Interviewer: The target is a YaaR family protein from a Bacillota bacterium, and the binder is a 65-residue minibinder.

Target sequence: MKIEPSKRRPTTKESRSPGRKAAIRPAPFAQELREASREEGEDLDELLAKVDELAERLIQAPSLELLEEYKTAVGSFLQRVLARAHRLEERGFIDVRGRRRIFMLLRCVDERLADLAESFVRRQGKGLALVAMLDEIRGLLLDLYF

Starting binder: SEREEALDAFINLFVRGLDIDDEEELEEEVEELISIFDLIFGEDLTEEEKEEIREEVREYYEERR

What is the site like?

Designer: It is helical, with hydrophobic L78, L82, F103 and L106 among polar and charged residues such as Q79, R99, R100, R107 and D110. Two binder helices and the loop between them face it. Here, residues numbered above 65 are the target's, and the rest are the binder's. All structures and binding outcomes are computed, not measured.

Interviewer: Can I make D to Q at position 19, E to Q at position 29 and I to F at position 40 without losing binding?

Designer: No, predicted binding drops sharply. Position 29 loses its salt bridge to R107, and F40 no longer packs against Q79. The binder shifts, losing hydrogen bonds to E89 and R100. No single mutation can be blamed.

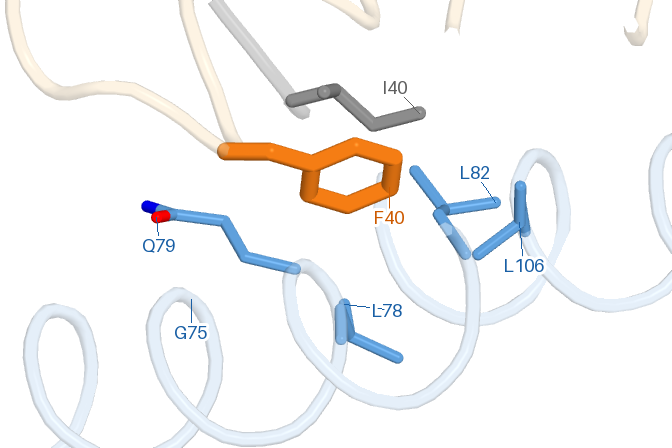
I to F at position 40 near target L78, Q79 and L82, with the old side chain gray, the new orange and target residues blue. In every panel, a dashed line is a polar contact in that particular model; only those that persist from model to model count as bonds in the text.

Interviewer: Say what F to T at position 10 does to the interaction.

Designer: It is predicted to loosen it greatly. Threonine rests against L82, which phenylalanine only grazes, but hydrogen bonds to E89, R99 and R100 disappear elsewhere. Perhaps the ring helps position the first helix.

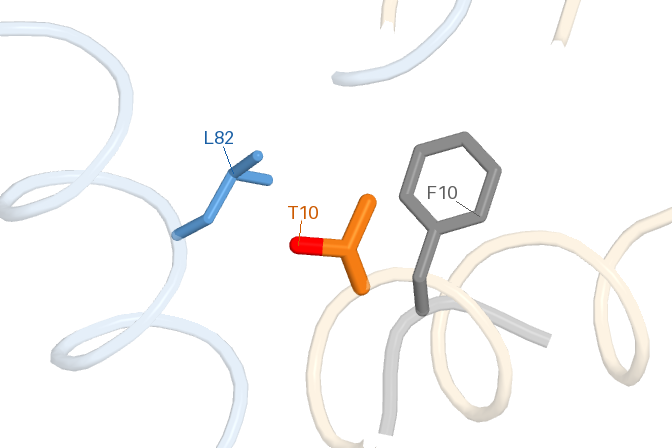
F to T at position 10, beside target L82.

Interviewer: Might L to F at position 18 bind more poorly?

Designer: No, predicted binding is similar. This loop residue keeps its contact with F103 and adds R100, without evident benefit. Leucine stays.

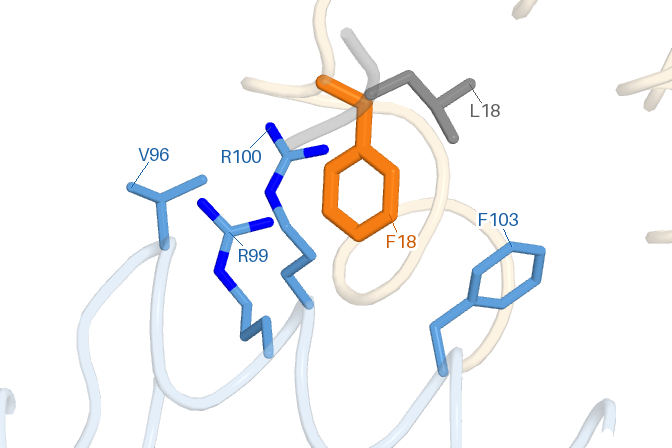
L to F at position 18, near target R100 and F103.

Interviewer: Is binding tighter or looser with A to Y at position 9, F to I at position 14 and R to L at position 16?

Designer: Looser, by prediction. Y9 gains a hydrogen bond to E89 and L16 leans on R99, but I14 loses L82, I102 and L106, and the binder shifts. The gains may not repay that lost hydrophobic packing.

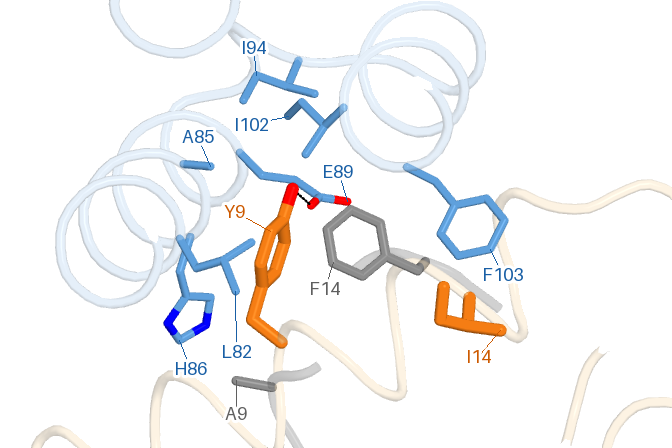
A to Y at position 9 and F to I at position 14, near target H86, E89 and F103.

Interviewer: Would L to K at position 18, E to M at position 29 and L to A at position 39 strengthen the grip?

Designer: No, the predicted grip is far weaker, and the binder cannot be placed reliably. The original residues meet F103, R107 and the patch around L78 and L113, respectively, so several supports may fail together.

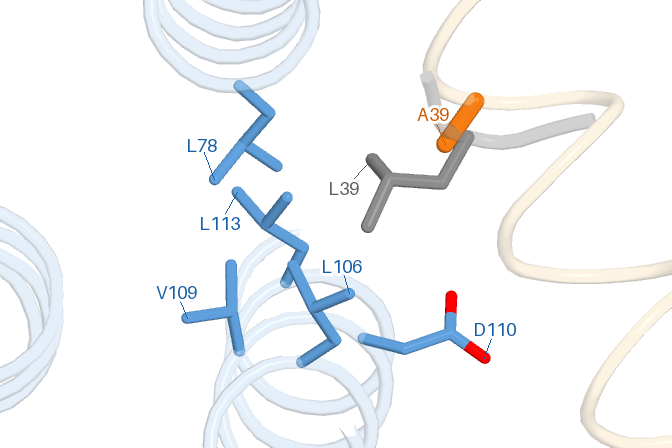
L to A at position 39, overlaid on the earlier pose near target L78 and L113.

Interviewer: Does L to E at position 39 alone weaken or strengthen the association?

Designer: It weakens the modelled association severely, leaving no trustworthy arrangement. Leucine lies against L78, D110 and L113. Glutamate would put a charge beside two leucines and another acid, probably a poor match.

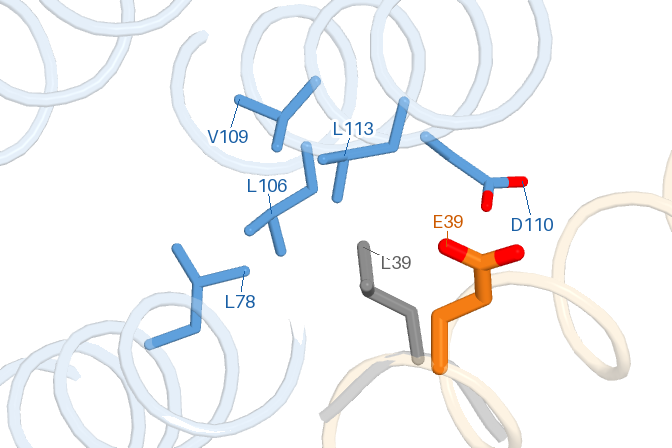
L to E at position 39, overlaid on the earlier pose near target L78, D110 and L113.

Interviewer: Can I order I to W at position 36 without worrying about binding?

Designer: No, expect a large drop. Isoleucine fits among F103, L106 and R107. Tryptophan may be too bulky there, though the mutant's placement is too uncertain to tell.

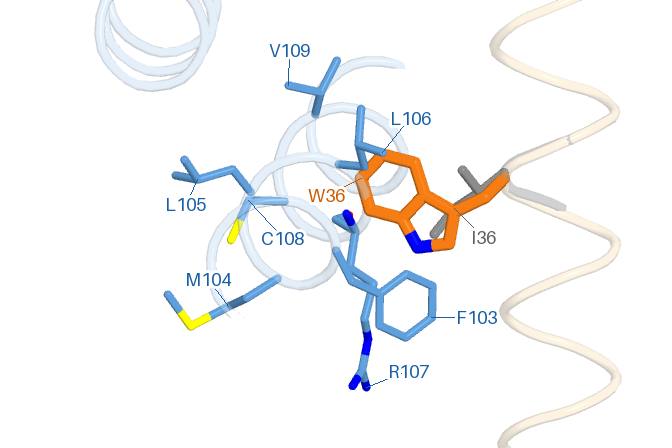
I to W at position 36, overlaid on the earlier pose near target F103, L106 and R107.

Interviewer: What does A to L at position 9 do to the interaction?

Designer: It loosens the predicted interaction greatly, with no dependable docking. Alanine sits against H86, where space may be limited. Tyrosine finds contacts here, but only in a shifted mutant carrying other changes.

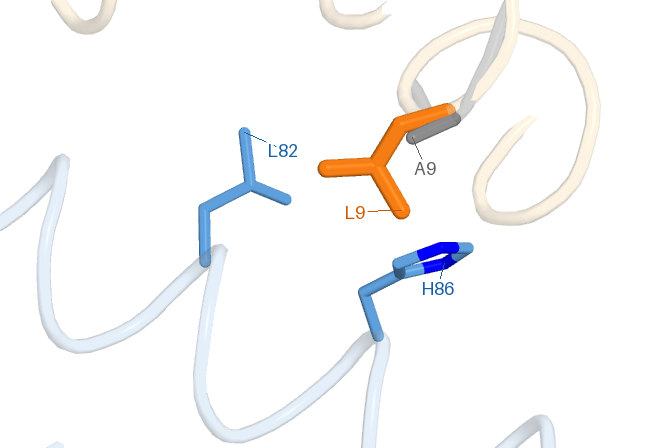
A to L at position 9, overlaid on the earlier pose near target L82 and H86.

Interviewer: Might A to E at position 6 bind more poorly?

Designer: No, it is expected to bind better. Neither residue touches the target consistently, so contacts don't explain the gain. This becomes the best design so far.

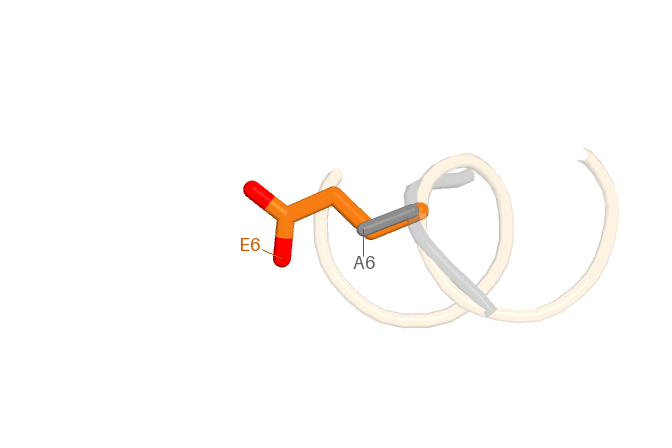
A to E at position 6, with no target residue close enough to draw.

Interviewer: Against that design, does F to L at position 14 bind more tightly or more loosely?

Designer: More tightly, in the prediction. Leucine keeps L82, F103 and L106 while releasing I102. E6 now hydrogen-bonds to Q79 and F10 reaches A83, although other contacts, including E29's salt bridge, go. Leucine may let the helix settle differently. It is carried forward with E6.

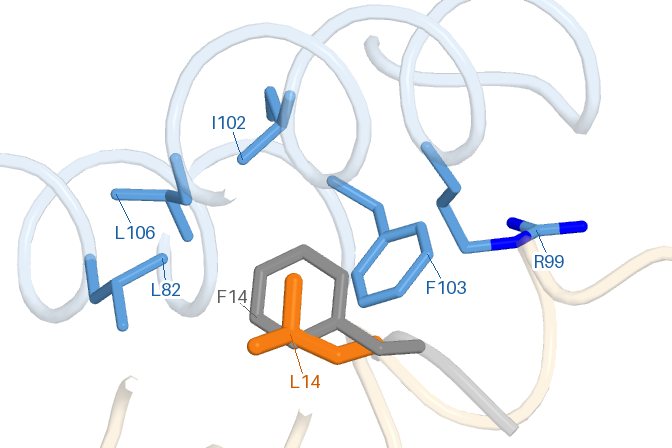
F to L at position 14, among target L82, I102, F103 and L106.

Interviewer: Would L to F at position 33 strengthen the grip?

Designer: No, it weakens the predicted grip. Both residues contact F103, while binder E43 gains a salt bridge to K71 but approaches the like-charged E68. These contacts offer no clear explanation.

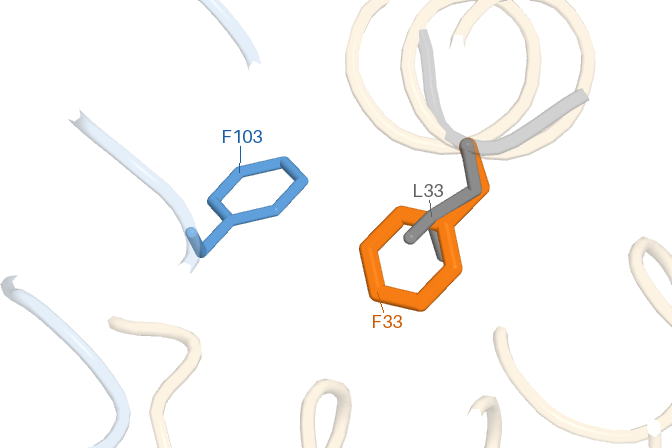
L to F at position 33, beside target F103.

Interviewer: Do L to F at position 14, L to Y at position 18 and S to A at position 35 weaken or strengthen the association?

Designer: They are predicted to weaken it greatly. Restoring F14 reverses an earlier gain, Y18 leaves F103 for R100, and alanine lacks the hydroxyl that bonds to D110. Each could contribute.

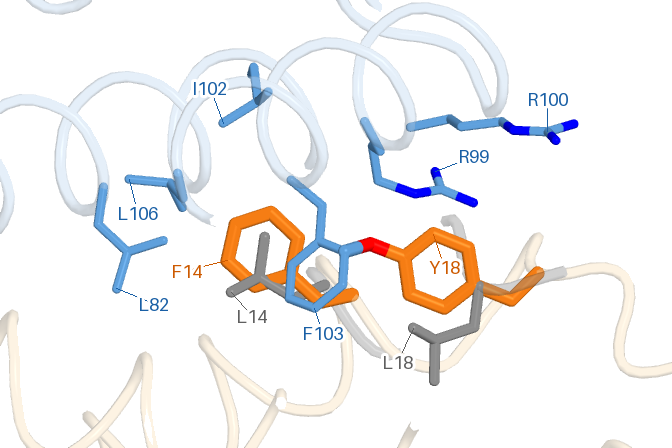
L to F at position 14 and L to Y at position 18, near target L82, R100 and F103.

Interviewer: Can I make D to T at position 22 without losing binding?

Designer: Yes, predicted binding holds steady. Neither residue makes lasting target contact from this loop position. Aspartate stays.

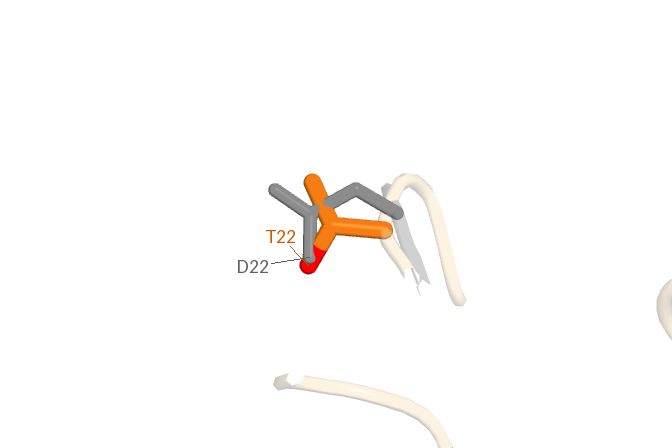
D to T at position 22, with no target residue near enough to show.

Interviewer: Say what L to Y at position 14, R to Q at position 16 and L to M at position 39 do.

Designer: They loosen the modelled interaction sharply. Q16 still meets R99, and M39 retains L78 and L113, but Y14 keeps only F103. Its polar ring may suit the hydrophobic patch poorly, though that mutation isn't isolated.

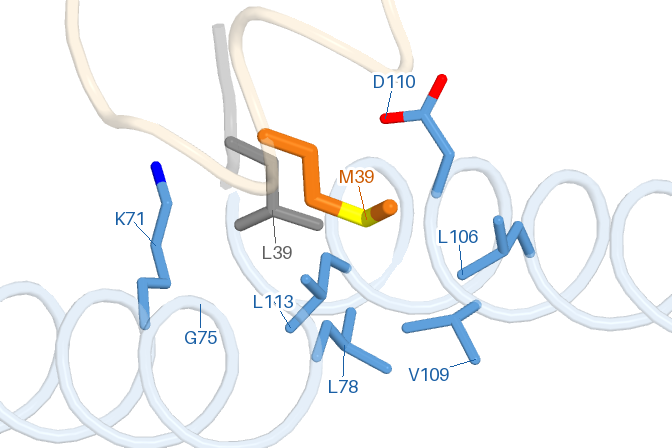
L to M at position 39, near target L78, V109, D110 and L113.

Interviewer: Might E to L at position 6 bind more poorly?

Designer: Yes, much poorer binding is expected. Leucine cannot make glutamate's hydrogen bond to Q79 and merely brushes L82. F10 also loses A83 and L14 loses L82, suggesting that E6 helps seat this helix.

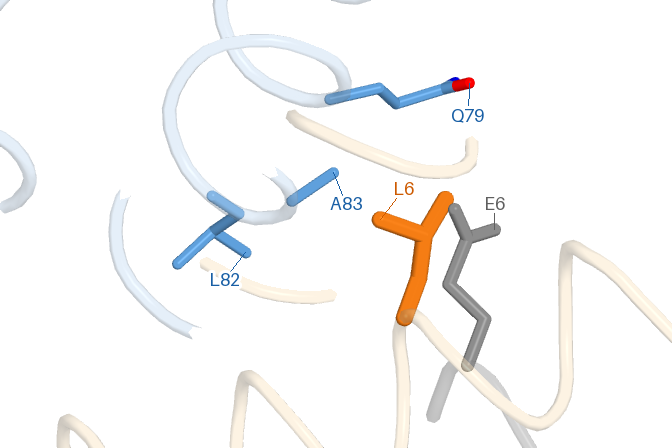
E to L at position 6, near target Q79, L82 and A83.

Interviewer: Is binding tighter or looser with E to R at position 6, F to Y at position 10 and V to I at position 30?

Designer: Looser, as modelled. R6 loses the hydrogen bond to Q79, and Y10 loses packing against it. Position 30 has no stable target contact either way. Reduced contact with Q79 is a plausible cause.

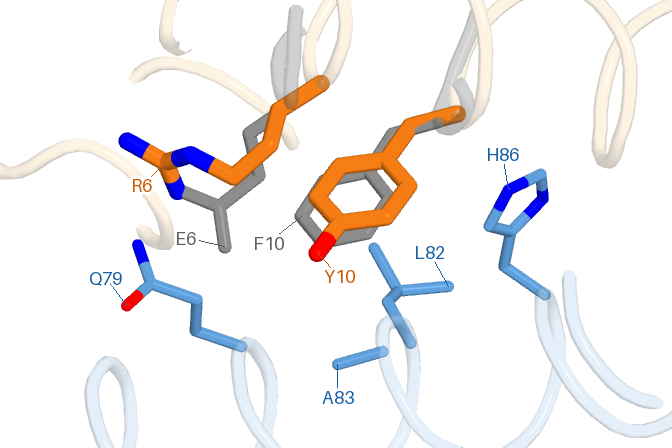
F to Y at position 10 and E to R at position 6, near target Q79, L82 and A83.

Interviewer: Would R to G at position 16 strengthen the grip?

Designer: No, predicted binding stays roughly level. Packing against R99 fades while E29 regains its salt bridge to R107. Arginine seems dispensable, but remains in the best design so far.

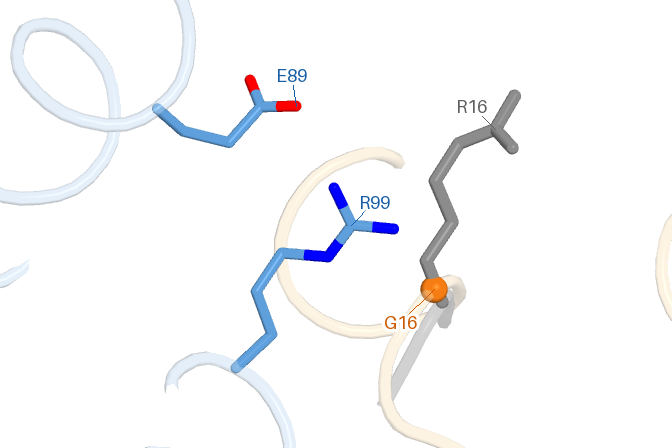
R to G at position 16, near target E89 and R99.

Interviewer: Do F to W at position 10, E to V at position 29 and I to V at position 40 weaken or strengthen the association?

Designer: They strengthen the predicted association. W10 keeps Q79, L82 and A83, and its ring NH adds a hydrogen bond to L82's backbone. V29 settles against F103, which glutamate hardly reaches. V40 releases L78 but keeps Q79 and L82. Elsewhere, backbone hydrogen bonds to R99 appear and D19 forms a salt bridge with R100, while E6 leaves Q79. All three mutations are kept and share the credit.

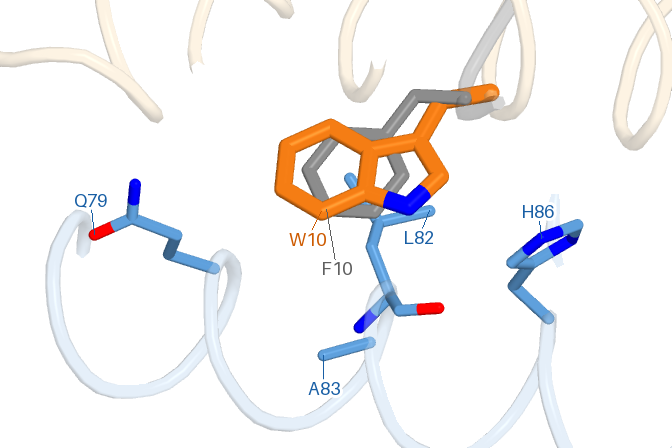
F to W at position 10, near target Q79, L82, A83 and H86.

Interviewer: Can I order E to D at position 32 without losing binding?

Designer: Yes, binding is expected to hold. The shorter acid preserves the salt bridge to R107 and no longer sits close to E111, but brings no clear gain. Glutamate stays.

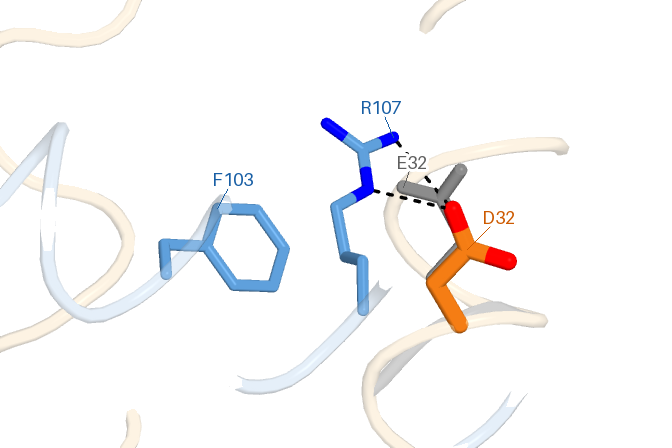
E to D at position 32, near target F103 and R107.

Interviewer: Which design is best overall?

Designer: The one carrying E6, W10, L14, V29 and V40. It is predicted to bind far better than the start, with a confidently modelled interface.

Its sequence: SEREEELDAWINLLVRGLDIDDEEELEEVVEELISIFDLVFGEDLTEEEKEEIREEVREYYEERR

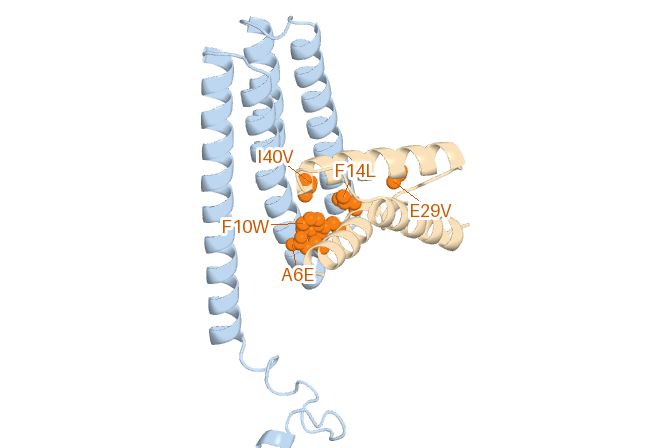
The final complex, with the target pale blue, the binder pale orange and side chains that differ from the start as orange spheres.

Interviewer: What does this target want from a binder?

Designer: The predictions favor a hydrophobic center of mostly aliphatic side chains: L14 and I36 against F103 and L106, L18 and L33 beside F103, and L39 against L78 and L113. They favor an aromatic residue at position 10 over L82, with tryptophan doing best in combination with V29 and V40.

Around that center, they favor polar partners: an acid at position 32 for R107, S35 for D110, and D19 and the loop backbone for R99 and R100. Glutamate is preferred at position 6, although its Q79 contact comes and goes. Positions 16 and 22 tolerate some change, and 18 accepts phenylalanine.

They argue against leucine at 6 or 9, threonine at 10, larger rings at 33 or 36, and negative charge at 39.